Interviewer: The target is a dinitrogenase iron-molybdenum cofactor biosynthesis domain-containing protein from Sulfolobales.

Target sequence: MRIAIPVTNGYVEGPGEALKVQIYEVEGQEYKLIEEYENPALKAMAVRGAHMLKSAIDRGVNAVIVAEMGPPGLRLLQNYKIKAYLAEGLDVKTAIEKFIKGELPELIKPTHEEHHHHHHYY

Starting minibinder: MTEKERLEKEAEKLIKIYSKAQEESGKYTKKLSKAIDDMGLQVEFPIGEVTEEKLAQARKYYEEYLKQ

Designer: All structures and binding outcomes here are computer predictions, not measurements.

Interviewer: Is the binder mutant E23A, S33D a gain or a loss for binding?

Designer: A large predicted loss. In the starting design, our parent, E23 on helix 1 forms a salt bridge with target R48, and S33 on helix 2 grazes target H115. Alanine cannot keep that bridge, and aspartate adds a charge, but the mutant has no reliable pose to show which matters.

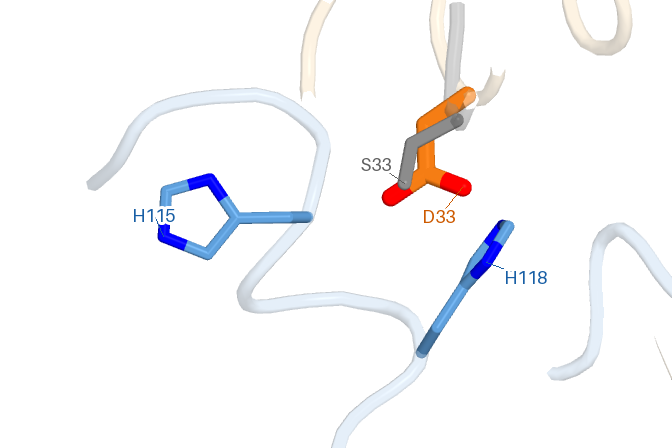
S33D overlaid on the parent's pose near target H115 and H118, with the old side chain gray, the new one orange and target residues blue. These views use one predicted model apiece and draw its polar contacts as dashes; some don't hold up in repeat predictions, and the text doesn't count them.

Interviewer: Do D37F, G40L and L41W reduce affinity?

Designer: Yes, predicted affinity falls sharply. These helix 2 positions all face target V47, with D37 and L41 also resting on target P72. Three larger side chains may overcrowd that patch, although the mutant's placement is too uncertain to tell.

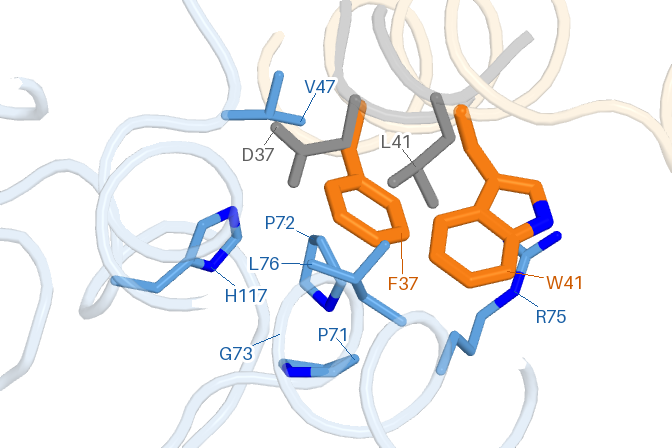
D37F and L41W overlaid on the parent's pose beside target V47, P72 and R75.

Interviewer: Does the S19W, G40A, Q42A mutant bind more tightly or more loosely than the parent?

Designer: Much more tightly, by prediction, and it becomes the parent. Binder position 19 gives up a hydrogen bond to the backbone of target M45 but now lays a broad indole against that residue. A40 packs against target V47, which glycine only brushed. Position 42 has no steady contact either way. Better nonpolar packing is a plausible reason, though no single mutation can take the credit.

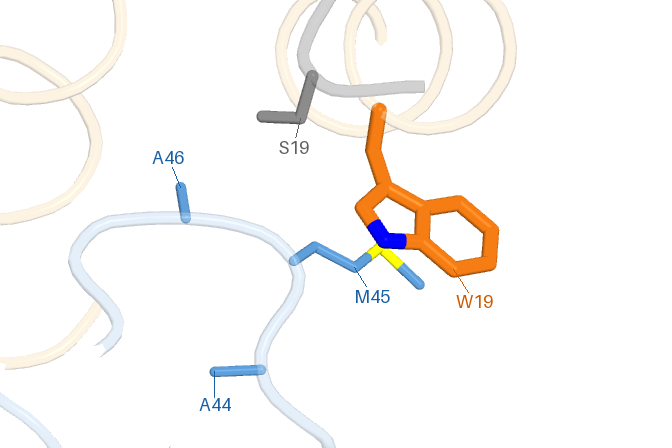
S19W beside target A44, M45 and A46.

Interviewer: Is binding lost with E23K and E44Y?

Designer: No, predicted binding improves, and both carry forward into a new parent. E23 has already lost steady contact with the target, and K23 only skims target Y122. At the end of helix 2, Y44 replaces a hydrogen bond to target H51 with packing against it. An aromatic ring may suit that histidine, but the two effects are not separated.

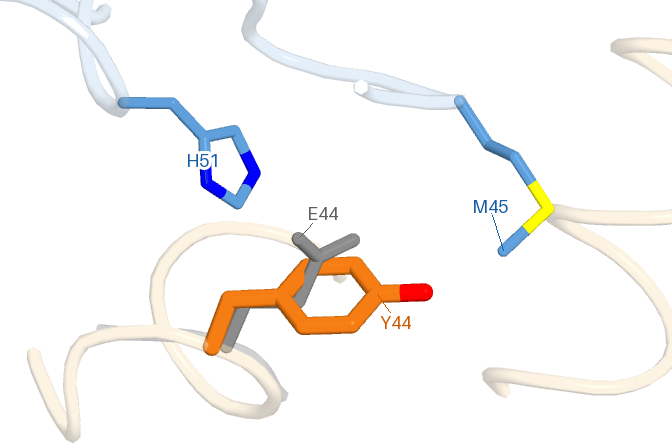
E44Y with target M45 and H51.

Interviewer: Will the target be bound less tightly after Q22E and S33Q?

Designer: No, about equally tightly in the prediction, so the parent stays. Neither original residue has a steady contact. Now E22 and the binder's Y28 meet target H117, and Q33 meets target E114. Extra contacts with this end of the target seem to add little.

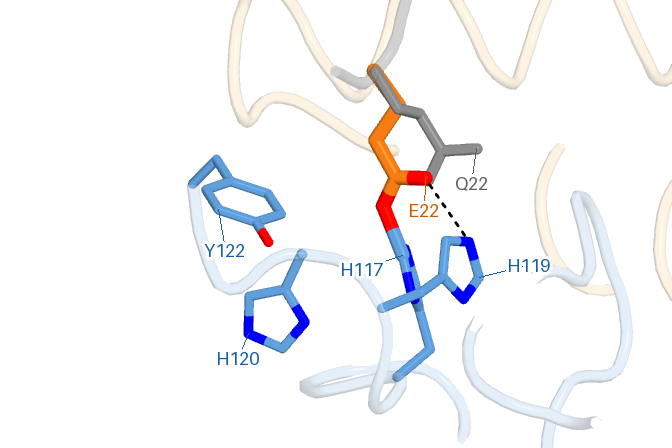
Q22E near target H117, H119, H120 and Y122.

Interviewer: Is S33Q with K34E a gain or a loss?

Designer: Seemingly neither: a predicted wash, and the parent is unchanged. Both positions start without steady contacts. Q33 now leans on target H115, while E34 sits near the like charge of target E113. These effects might cancel, or both might be negligible.

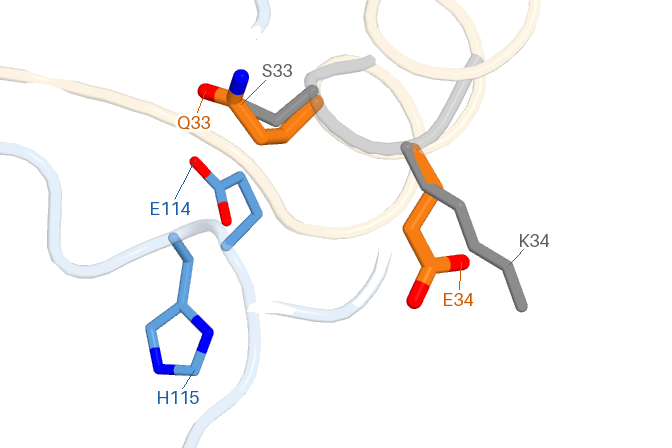
S33Q and K34E near target E114 and H115.

Interviewer: Do W19K and I36P reduce affinity?

Designer: Yes, computed affinity drops steeply, with no dependable pose. In the parent, W19 covers target M45 and I36 lightly touches target A46. Lysine removes the aromatic surface, and proline may disrupt helix 2 because it cannot donate a backbone hydrogen bond. Either could be responsible.

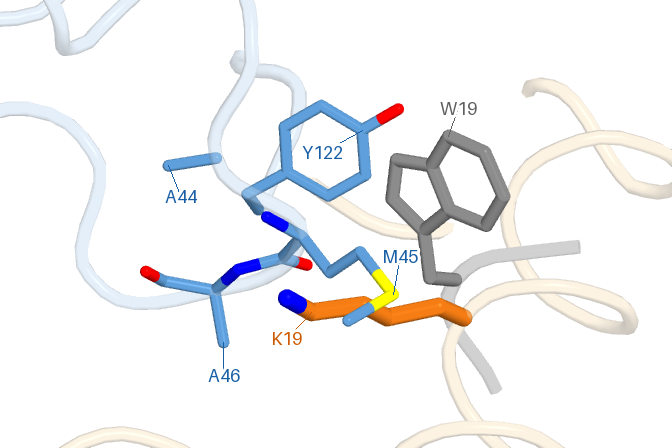
W19K overlaid on the parent's pose by target A44, M45 and A46.

Interviewer: With K23R, K30R and F45M, is binding tighter or looser?

Designer: Far looser, the prediction says, and the pose is different. R23 reaches target H115, but R30 loses the lysine's contact with target E114. The binder's loop residue F45 sits against target A50, H51, K54 and L76; methionine keeps the first three but trades L76 for V47. The rigid ring may help seat the binder in a way a flexible chain cannot.

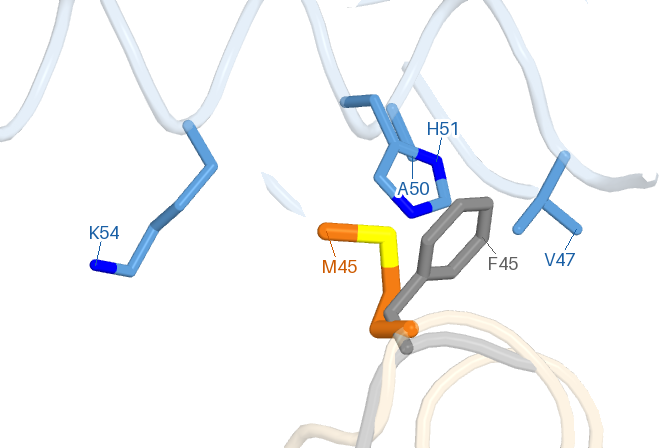
F45M among target V47, A50, H51 and K54, with the parent overlaid on the new pose.

Interviewer: Is binding lost with Y44R, F45H and I47L?

Designer: Yes, predicted binding declines greatly. In the parent these three cover a stretch of target surface from H51 to N79, with I47 against target R75, L76 and N79. The mutant cannot be placed with confidence, but making two of them more polar probably weakens that packing.

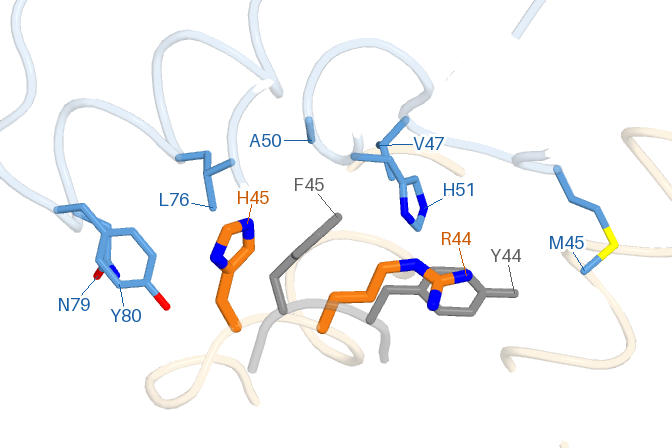
F45H and Y44R overlaid on the parent's pose near target A50, H51 and L76.

Interviewer: Will the target be held less tightly after K30M and F45M?

Designer: Yes, much less tightly, as modelled. Again binder position 30 loses target E114, and position 45 trades target L76 for V47. The pose shifts, and despite some new packing, binder K16 and W19 leave target M45 while binder K34 approaches the like charge of target R75. Both F45M mutants also replace K30, so the blame cannot be divided.

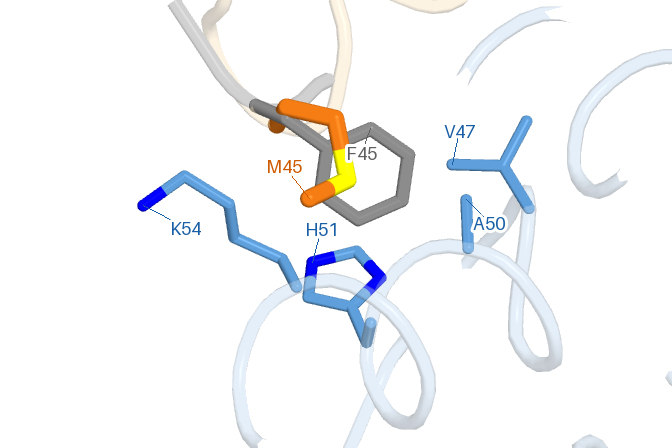
F45M beside target V47, A50, H51 and K54, with the parent superimposed on the new pose.

Interviewer: Are D37E, D38A and I47V a gain or a loss?

Designer: A large computed loss. A38 gives up the salt bridge to target R75. The longer E37 leaves target V47 and lies against the negative target E114. The shorter valine at binder position 47 keeps target N79 but loses R75 and L76. Each change could contribute.

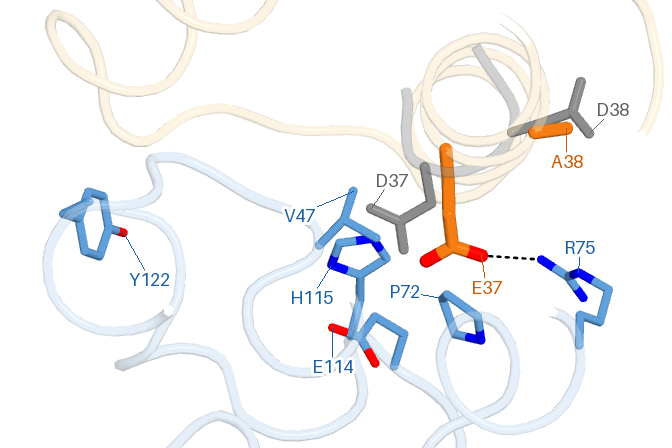
D37E and D38A with target V47, P72, R75 and E114.

Interviewer: Do Y28H, F45V and I47L lower affinity?

Designer: Yes, expected affinity is far lower. Binder position 28 goes from packing against target H115 to grazing E113. V45 retains only target K54, and L47 keeps target L76 but swaps R75 and N79 for Y80. The pose shifts, taking binder K16 and W19 off target M45. Valine may be too small to fill the phenylalanine's place.

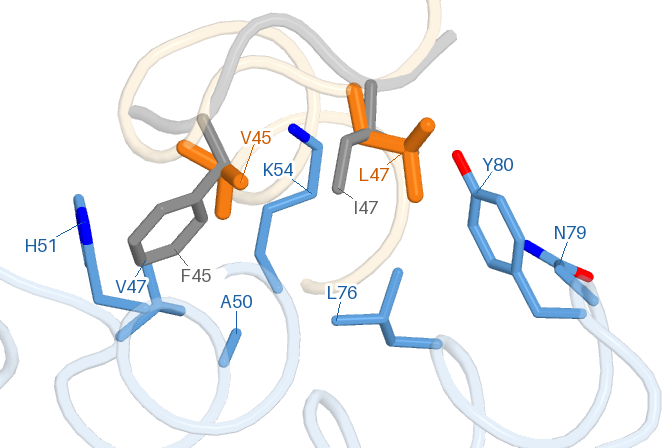
F45V and I47L near target K54, L76 and Y80, with the parent overlaid on the new pose.

Interviewer: Does the K30Y, L41F mutant bind more tightly or more loosely?

Designer: More loosely, by prediction. Y30 keeps the contact with target E114. F41 adds target V47, A50 and L76 to leucine's partners, P72 and R75, yet binder D37 loses target P72 and binder I47 loses target L76. The larger ring may gain its contacts at its neighbours' expense.

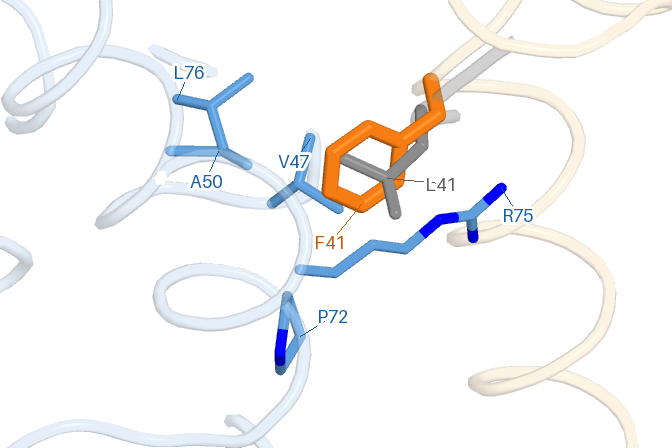
L41F among target V47, A50, P72, R75 and L76.

Interviewer: Is binding lost with Y28L, D37W and L41Q?

Designer: Yes, modelled binding falls a long way, and no trustworthy pose emerges. The parent's Y28 rests on target H115, while its D37 and L41 share target P72. A bulky tryptophan and a polar glutamine may both fit poorly around that proline.

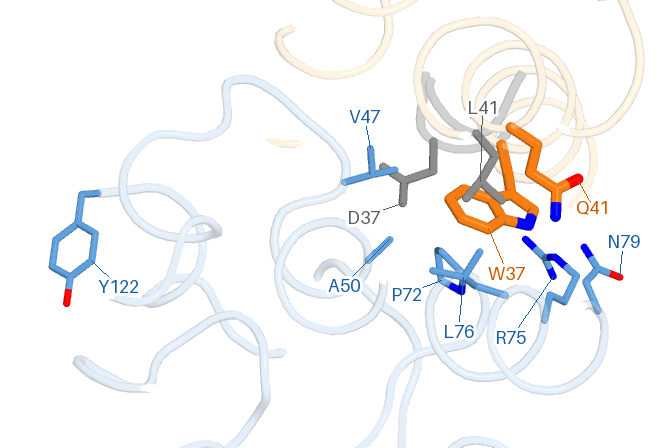
D37W and L41Q with target V47, P72 and R75.

Interviewer: Will binding be weaker after I36E and D37Y?

Designer: Yes, it is predicted to be much weaker. Glutamate puts a charge where I36 brushes target A46, and tyrosine adds bulk where D37 meets target V47 and P72. The new contacts are uncertain. Every mutant with an aromatic at position 37 fares badly, though each carries other mutations.

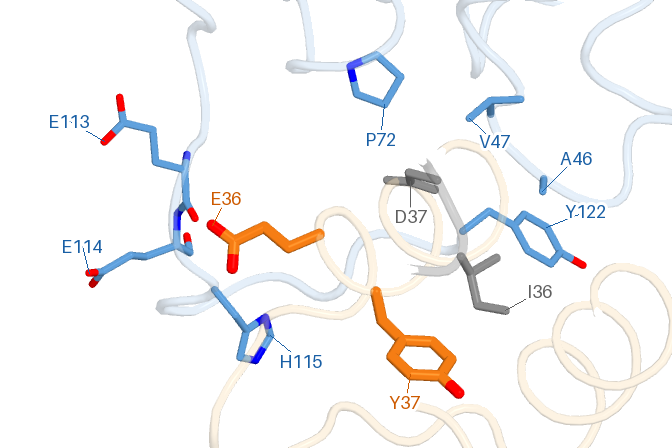
D37Y and I36E overlaid on the parent's pose by target A46, V47 and P72.

Interviewer: Is the K23F, D38N, F45V mutant a gain or a loss?

Designer: A heavy predicted loss, without a convincing pose. K23 hardly touches the target, so likelier causes are the loss of D38's charge opposite target R75 and of F45's ring against target A50, H51, K54 and L76.

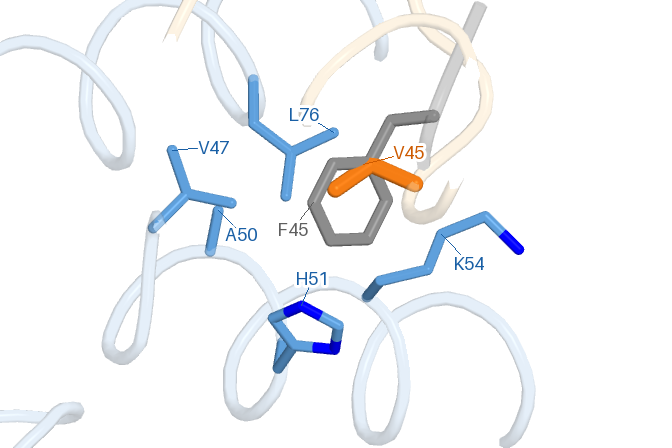
F45V with target A50, H51, K54 and L76.

Interviewer: Do E12D, Y28L and I36V reduce affinity?

Designer: Yes, greatly, in the prediction. L28 loses the tyrosine's packing against target H115, while D12 and V36 lose faint contacts with target M45 and A46. The pose shifts, and binder W19 gains a hydrogen bond to the backbone of target M45. These modest changes do not readily explain so large a drop.

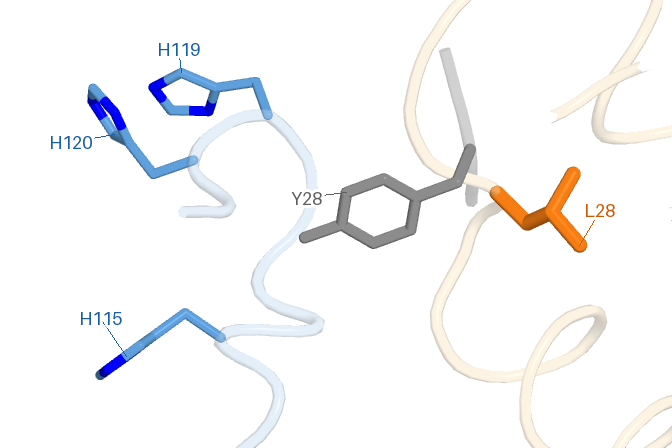
Y28L near target H115, H119 and H120.

Interviewer: With K23P and F45Y, is binding tighter or looser?

Designer: Far looser, as computed, and the pose is unresolved. Proline may distort helix 1 where K23 skims target Y122. Tyrosine adds a hydroxyl that may not fit where F45 nestles against target A50 and L76. Neither effect is isolated.

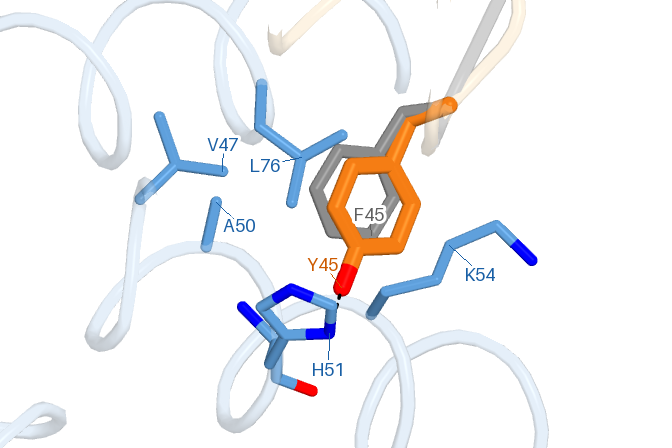
F45Y with target A50, H51, K54 and L76.

Interviewer: Which design comes out best overall?

Designer: The parent carrying S19W, E23K, G40A, Q42A and E44Y. It has a confidently modelled interface and is predicted to bind far better than the start.

Final sequence: MTEKERLEKEAEKLIKIYWKAQKESGKYTKKLSKAIDDMALAVYFPIGEVTEEKLAQARKYYEEYLKQ

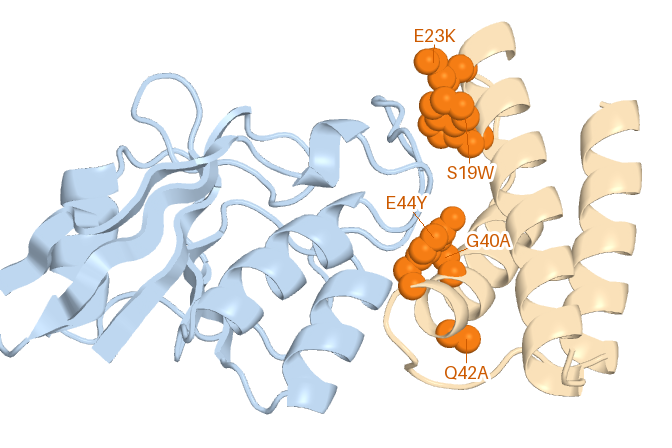
The whole final complex, with the target pale blue, the binder pale orange and side chains that differ from the start as orange spheres.

Interviewer: What does this target want from a binder?

Designer: The predictions favor well-fitted nonpolar packing, though the mutations come in groups, so each position's role is an inference. They favor aromatics at W19 against target M45 and Y44 against target H51, with a small A40 against target V47. Binder L41 covers target P72 and R75, F45 fits among target A50, H51, K54 and L76, and I47 lies along target R75, L76 and N79.

Around that core, they favor a compact D37 by target V47 and P72, an acidic D38 paired with target R75, and keeping Y28 and K30 against target H115 and E114. They disfavor extra bulk at binder positions 37 and 41, replacing F45, and prolines in the helices. Simply adding contacts to the target's histidine-rich tail brings no predicted benefit.